Side-chain preferences of a minibinder against RsbW

The site on the serine/threonine-protein kinase RsbW from Actinomycetospora poses a mixed chemical problem. Its helices present hydrophobic side chains close to several carboxylates, and a neighboring loop adds arginines and a proline. A binder has to cover the nonpolar surface without stranding those charges away from water or a partner.

Target sequence: MIRPQPPDDRGPGAPRDVEVRVLAVPEALVTVRTVAGDLALRAEFPLDAVDDLRLAVDEACTCLAELARPGTKLTCTFVVDDERLSMTASVSTTGPTGLPTDTFAWRVLTVLADDVRVLSEAPTAPGEAHRLALRMTVRRPDTTRPDGIAPSRRPAPDAAAVASMHDRPGTSGP

Starting design, a 63-residue minibinder with three helices: PTEKEILIMDQVRFLGAIAKDNGISQSLYDEKMPEFDERIEGMEDLDLIQEAYDEMVVEALNA

Folding the sequences together gives this model.
Amino acid sequence: MIRPQPPDDRGPGAPRDVEVRVLAVPEALVTVRTVAGDLALRAEFPLDAVDDLRLAVDEACTCLAELARPGTKLTCTFVVDDERLSMTASVSTTGPTGLPTDTFAWRVLTVLADDVRVLSEAPTAPGEAHRLALRMTVRRPDTTRPDGIAPSRRPAPDAAAVASMHDRPGTSGP
Amino acid sequence: PTEKEILIMDQVRFLGAIAKDNGISQSLYDEKMPEFDERIEGMEDLDLIQEAYDEMVVEALNA
Repeated sequence: MIRPQPPDDRGPGAPRDVEVRVLAVPEALVTVRTVAGDLALRAEFPLDAVDDLRLAVDEACTCLAELARPGTKLTCTFVVDDERLSMTASVSTTGPTGLPTDTFAWRVLTVLADDVRVLSEAPTAPGEAHRLALRMTVRRPDTTRPDGIAPSRRPAPDAAAVASMHDRPGTSGP
Repeated sequence: PTEKEILIMDQVRFLGAIAKDNGISQSLYDEKMPEFDERIEGMEDLDLIQEAYDEMVVEALNA
């Protein structure tokens, strides 16, 4: 690997607050994932933790975008310091809606994040929409751990590896 | 965490990444999860658990 991380040009120890606002549609979520990854890299999260965070952010924002009122925005606020990254994401919804917790997406979130909380809020004035928000927190792994087993046993797949699996029909029996 | 718990967490992460990278609908997993989780809960052999997750990956990619 010949691409080192960029140098940190932020002030020492200061938290980084970033707000990203995008249309709540799938193609816009890549921007949110990219910002999250950049913030974690600049806070010197290990590369596998950055990958896990990007997956968690994408899962959370996808779930919220699916519940968003059409044509409205998803707002993500990231707070990052040298110990953790927190994201609060919110959307407007058409009615009283919670985020379901019996889904695969929820399970992925709870595996990848140290804390996940959902907040549903009814409108406080006529004509206002319901709001649905998710906050998740990921702690930076301790990089001084010698020989510790912290990362996944499998690397994240890439498109080429998965595409080669598509060329072979599965053999599954009852 | 136990070795079984670590394996399961890793496999859930892997399934999530596969679905994202291939545009696979997560509703497929939601339909299968209750029966699959009960099956995994009853297993202690890590190799058998791994094989069960490998089957899930193959099924998702062929769906």

All structures and effects on binding described here are computed, and none is measured in the laboratory. Each trial applies one or more mutations to the template, meaning the best design so far, and is ranked against it. Mutations always refer to the binder.

Trial 1, R13A, ranks far worse. In the template, R13 on helix 1 forms a salt bridge with target D52 and lies against target L112 and S152. Alanine has neither the charge nor the reach to do this, which probably explains why the variant cannot be placed reliably on the target.

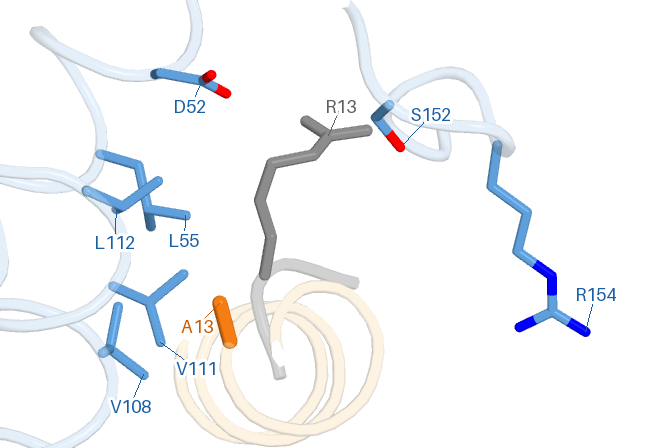
R13A overlaid on the template pose near target D52, L112 and S152, with the old side chain gray, the new one orange and target residues blue. Only one of the repeated predictions is pictured each time, with dashes for its possible hydrogen bonds; some don't hold up in repeat predictions, and the text doesn't count them.

Trial 2 makes M9V, and predicted binding is greatly reduced. M9 on helix 1 rests against target V111, whereas the valine variant has no dependable binding mode. Valine is still hydrophobic, but it is shorter and its branching suits a helix less well, so nonpolar character alone seems insufficient.

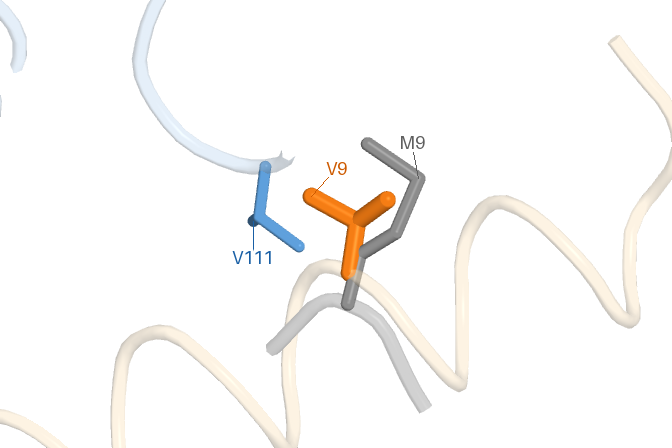
M9V overlaid on the template pose beside target V111.

In trial 3, Q50I has a strongly negative predicted effect. Q50 on helix 3 has no lasting contact with the target, yet with isoleucine the placement of the whole binder becomes uncertain. The contacts do not explain this result.

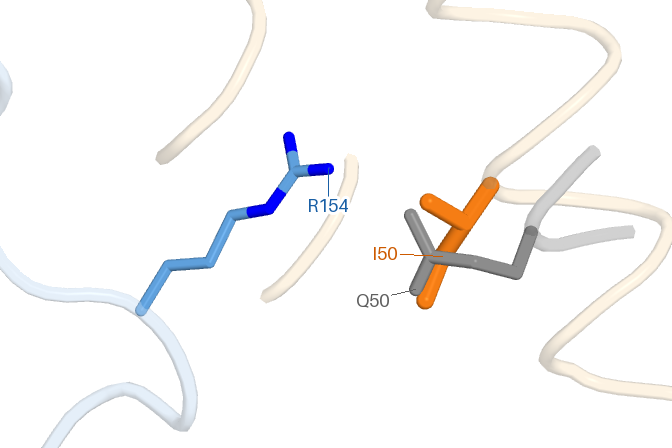
Q50I overlaid on the template pose, with target R154.

D10E, in trial 4, ranks far worse. D10 on helix 1 only grazes target R153 and R154, and the glutamate variant yields no trustworthy complex. The charge is retained and just one methylene is added, so these faint contacts offer little explanation for so large a loss.

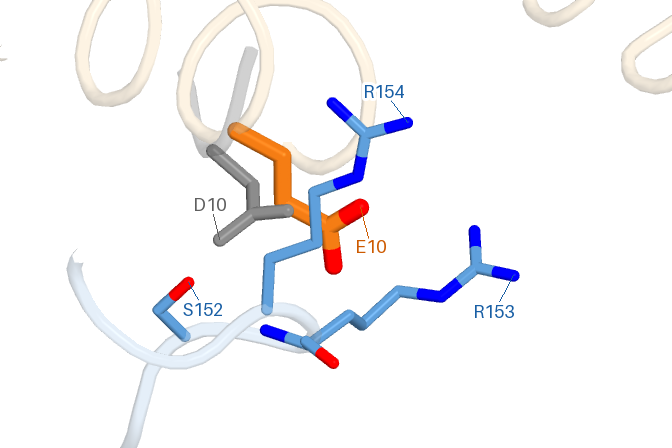
D10E overlaid on the template pose near target S152, R153 and R154.

Trial 5 combines M9Y, G16H, K20L and D37Y, and predicted binding is sharply reduced. In the template, M9 touches target V111, G16 lies just within reach of target L55, E59, F104 and V108, and K20 and D37 form salt bridges with target D58 and R107, respectively. The variant has no well-defined bound position. It removes both charges and puts rings where space may be limited, but the loss cannot be assigned to any one mutation.

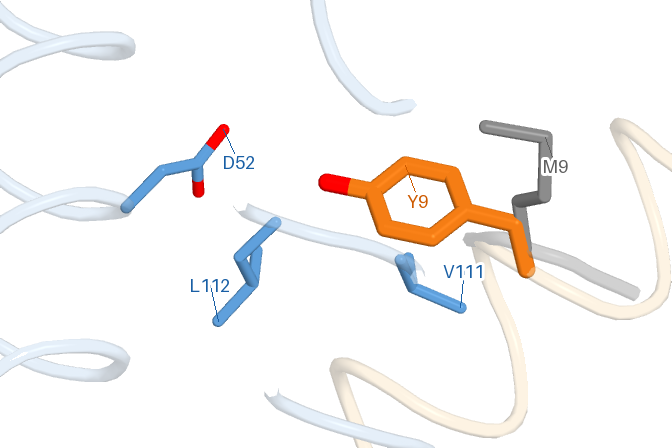
M9Y overlaid on the template pose, with target D52, V111 and L112.

Trial 6 is D10K, whose predicted effect is strongly negative. The aspartate's light contact with target R153 and R154 gives way to a complex that cannot be modelled with confidence. Lysine could be repelled by those arginines, but glutamate also fares badly, so something particular to aspartate, perhaps its short length, is the more consistent inference.

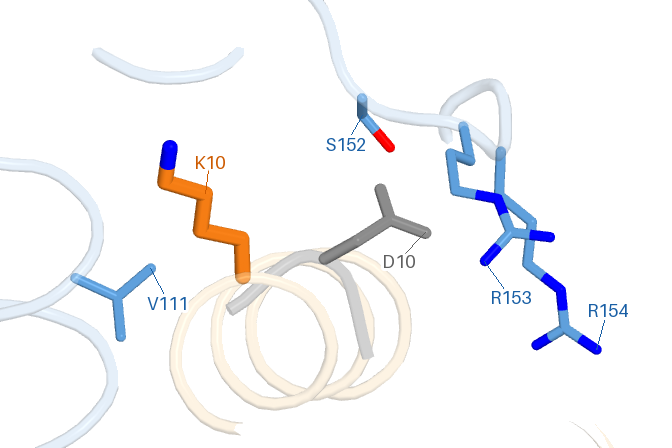
D10K overlaid on the template pose near target R153 and R154.

With A17H in trial 7, predicted binding is greatly improved. A17 on helix 1 touches target P157 in the loop, while histidine lies against target D51 and L55 and hydrogen-bonds to target D52. The binder shifts, and its R13 and F14 lose contact with target S152 and R154, respectively. A polar ring plausibly suits this spot because it can both cover a leucine and donate a hydrogen bond to a carboxylate. A17H is carried into the template.

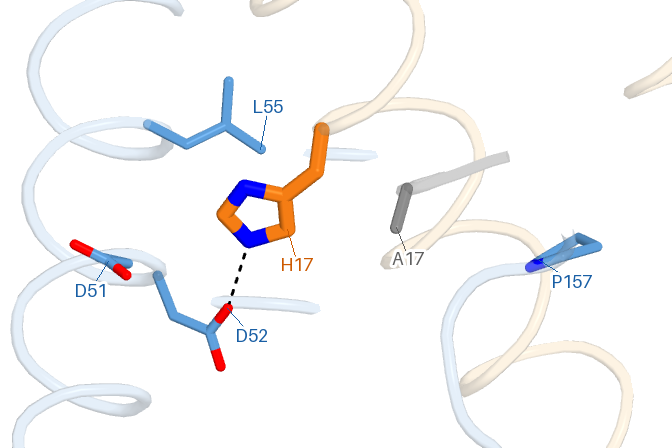
A17H with target D51, D52, L55 and P157.

Trial 8, R13P, ranks far worse than this new template. R13 still pairs with target D52 and leans on target L112, and the proline variant finds no convincing fit. Proline may distort helix 1, although the alanine result suggests that losing the arginine is damaging enough.

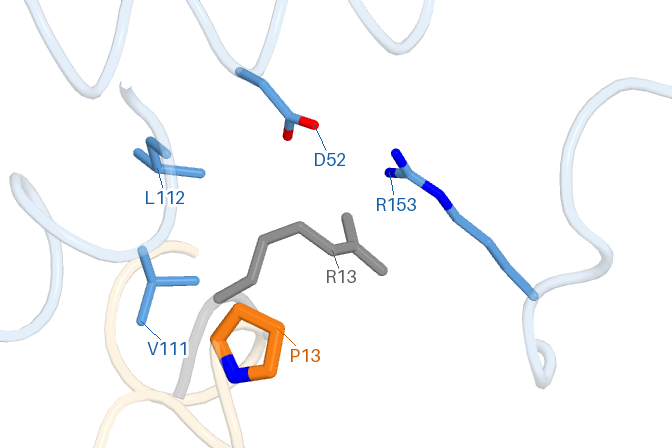
R13P overlaid on the template pose near target D52 and L112.

Trial 9 introduces D45E and leaves predicted binding essentially unchanged. The binder moves, but neither acid in this binder loop keeps a contact with the target, which fits the neutral result. The template retains D45.

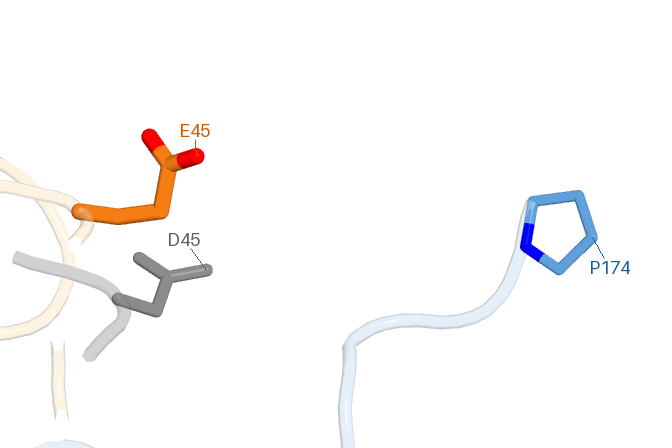
D45E with target P174.

In trial 10, R13H, F14Y, E51F and E55N together have a strongly negative predicted effect. In the template, R13 engages target D52 and L112, F14 meets target P157, and E51 and E55 on helix 3 have no stable partners on the target. The variant's binding geometry is unresolved. A short, mostly neutral histidine is unlikely to preserve the arginine's salt bridge, in keeping with the other mutations of R13, though the remaining changes may contribute.

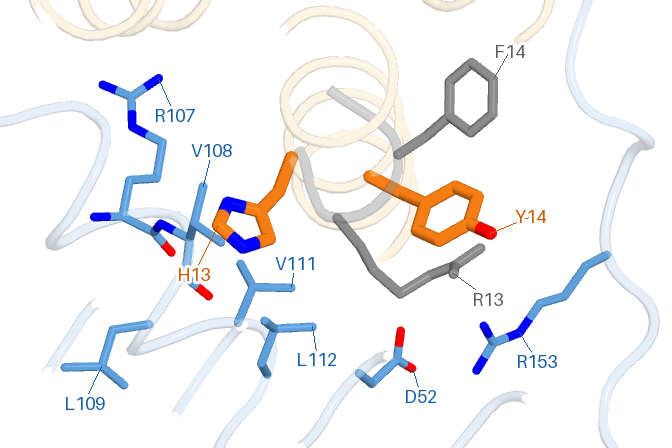
F14Y and R13H overlaid on the template pose, with target D52, L112 and R153.

Trial 11 brings F14W, D37Q, E51D and E55T, and ranks worse. Tryptophan keeps the contact with target P157 and adds target R154, while glutamine gives up the salt bridge from helix 2 to target R107. In the shifted complex, binder M33 also leaves that arginine, and binder positions 51 and 55 remain off the interface. The weaker hold on target R107 is a likely cause, but it is not tested alone.

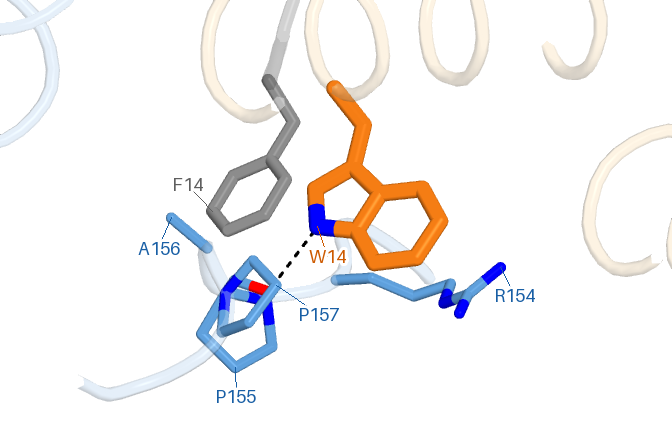
F14W with target R154, P155, A156 and P157.

For trial 12, with F14I, Q26H, Y29L and D30Q, predicted binding is about the same. Isoleucine loses target P157 and only brushes target R154. On helix 2, the replacements do much the same work as before despite a shift of the binder: H26 keeps a hydrogen bond to target E59, L29 stays against target F104, and Q30 still touches target T103 and bonds to the backbone of target F104. These preserved roles may explain the tie, though opposing effects could also cancel. None of the mutations is kept.

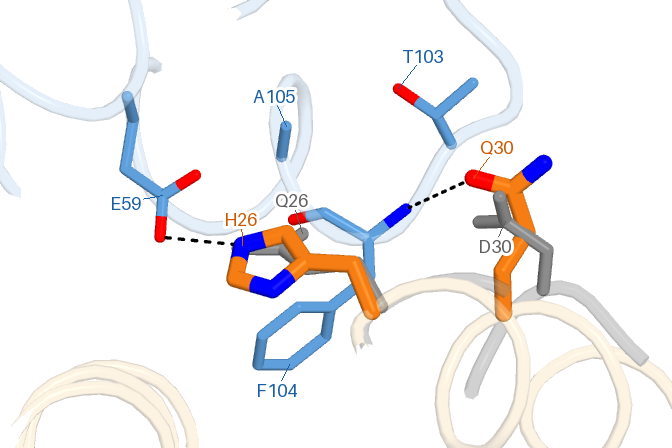
Q26H and D30Q with target E59, T103, F104 and A105.

Trial 13 makes Y29V, and the predicted effect is positive. Both side chains contact target F104 from helix 2, but with valine the binder settles differently. Its K20 gains packing against target D58, while its Q26 and M33 lose packing against target F104 and R107, respectively. A compact aliphatic residue may seat the phenylalanine better than a bulky tyrosine does. The template now carries A17H and Y29V.

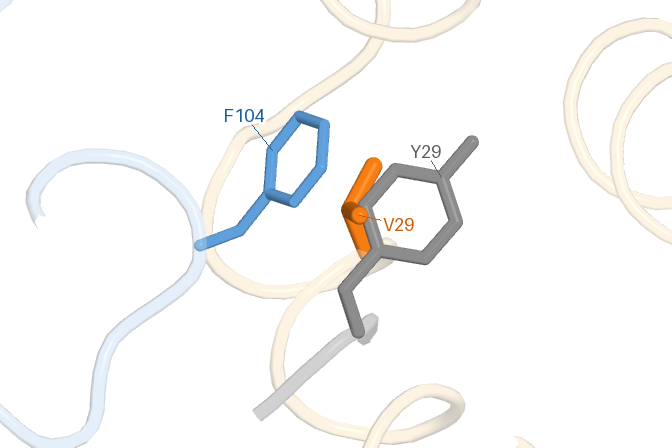
Y29V beside target F104.

V58E, in trial 14, ranks about level with the template and is not adopted. V58 on helix 3 touches target P157 and V162, whereas glutamate holds no contact in the repositioned complex. This hydrophobic contact appears to be dispensable.

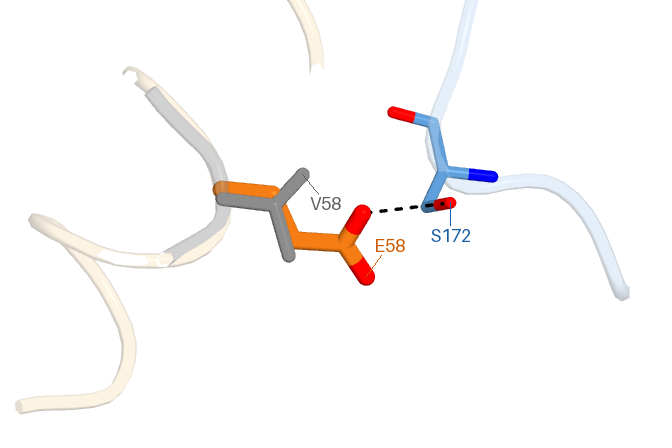
V58E with target S172, the template binder overlaid on the new pose.

Trial 15, D30P, greatly reduces predicted binding. D30 on helix 2 sits against target T103 and hydrogen-bonds to the backbone of target F104. Proline touches that phenylalanine but loses the hydrogen bond, and the binder shifts. The missing bond, strain in the helix, or both could be responsible.

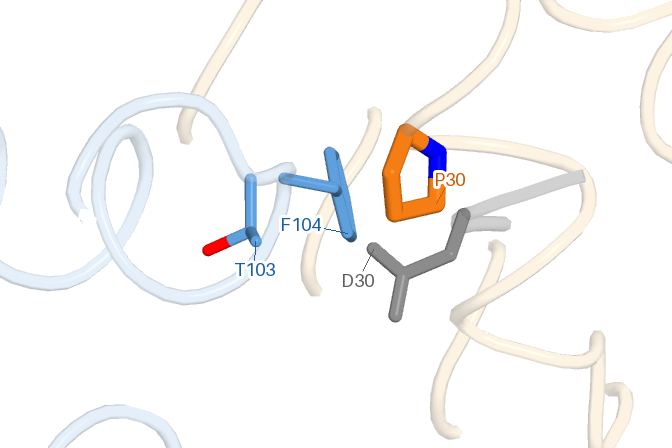
D30P with target T103 and F104.

Trial 16 joins I8T, F14H, M33S and V57I, and ranks far worse. Binder position 8 stays off the interface, and position 14 trades target R154 for target S152. M33 covers target F104, whereas serine merely skims target R107, and I57 lacks the valine's contact with target P157. Lost nonpolar packing is a reasonable explanation, although the individual effects cannot be separated.

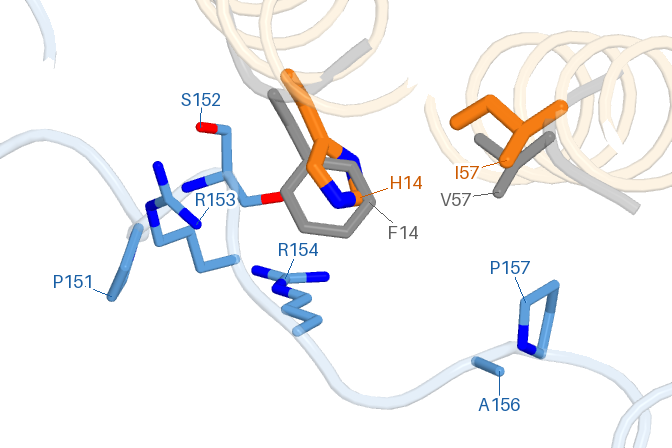
F14H and V57I with target S152, R154 and P157.

In trial 17, E51Y leaves predicted binding roughly unchanged. The glutamate on helix 3 has no regular target partner, while tyrosine reaches target R168 and T171, and binder D54 gains contact with target M165. Extra contact in this region seems to add little, so the template keeps E51.

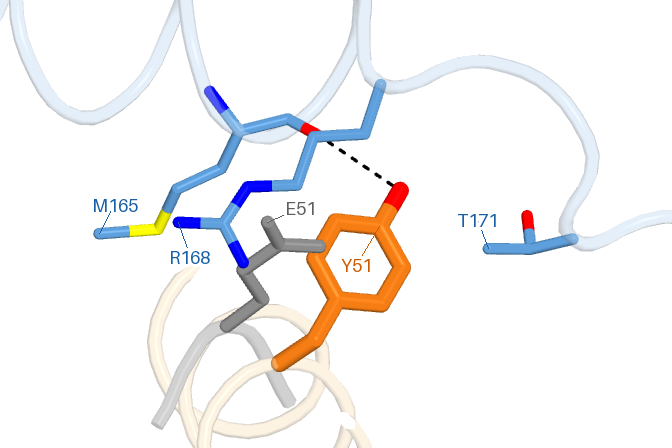
E51Y with target M165, R168 and T171.

Trial 18 combines F14E, G16A, H17Y and V29I, and predicted binding is improved. E14 lies against target R154 as the phenylalanine does, and adds a salt bridge to it. The methyl group of A16 meets target L55, F104 and V108, which glycine hardly reaches. Y17 preserves the histidine's contacts with target D51, D52 and L55, adds hydrogen bonds to the backbone of both aspartates, and touches target R153. I29 stays on target F104, while binder Q26 loses its hydrogen bond to target E59. Charge pairing, filling a small hollow and extra hydrogen bonding could each help, but none is isolated. All four mutations enter the template.

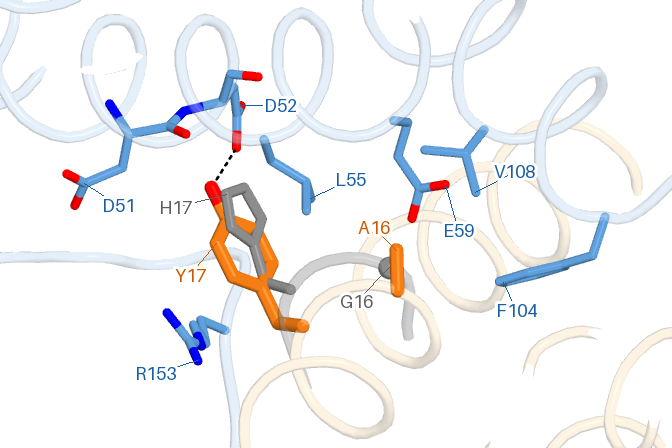
H17Y and G16A with target D51, D52, L55, F104, V108 and R153.

Trial 19 applies Q26K, I29Y, L48Q and D54L, with a strongly negative predicted effect. Lysine turns a marginal contact with target E59 into a salt bridge, Y29 still meets target F104, and binder position 48 remains off the interface. On helix 3, leucine loses the salt bridge of D54 to target R154 and its packing against target P157. The binder shifts, and its Y17 no longer packs against target D51. The lost charge pair and the return of tyrosine at position 29 are both plausible causes, and the new salt bridge does not rescue the combination.

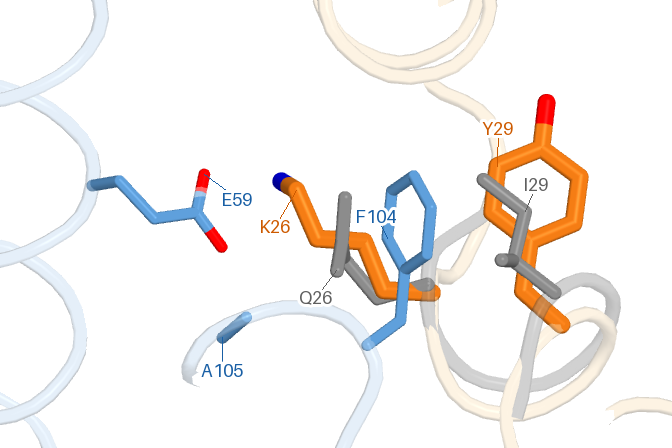
Q26K and I29Y with target E59, F104 and A105.

The best design overall is the trial 18 variant, which ranks far better than the start and has a confidently predicted interface. It differs from the start by F14E, G16A, A17Y and Y29I.

Its sequence: PTEKEILIMDQVRELAYIAKDNGISQSLIDEKMPEFDERIEGMEDLDLIQEAYDEMVVEALNA

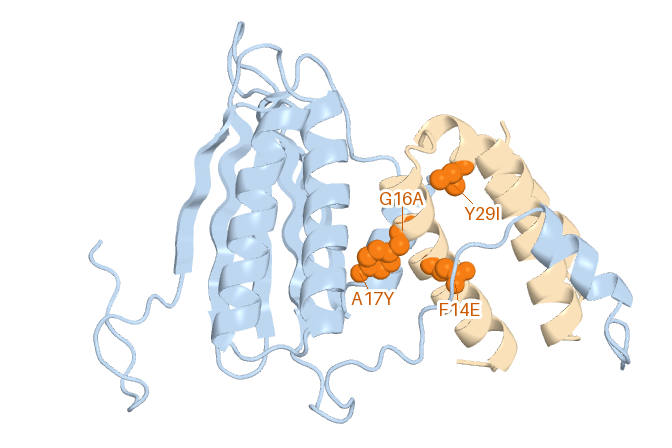
The whole final complex, with the target pale blue, the binder pale orange and the side chains that differ from the start as orange spheres.

The predictions favor a binder whose helix 1 spans both the acidic and the hydrophobic parts of the site. The clearest preferences are arginine at position 13, paired with target D52, and a hydrogen-bonding ring, histidine or tyrosine, at position 17 beside target D51, D52 and L55. Binder M9, V12, L15, A16 and M33 cover the nonpolar surface around target F104, V108 and V111, together with an aliphatic residue such as valine or isoleucine at position 29.

Around this core, the predictions favor a hydrogen-bond acceptor at binder position 30 for the backbone of target F104, along with complementary charges: binder K20 for target D58, binder D37 for target R107, and binder E14 and D54 for target R154. Support for these charge pairs, and for A16, comes only from modelled contacts and combined mutations. Binder positions 45, 51 and 58 tolerate the single mutations tried. The changes to avoid in the binder, by the same predictions, are replacing R13, shortening M9 to valine, placing proline in the interface helices, and making D10E, D10K or Q50I, which are costly even though those positions have little or no contact with the target.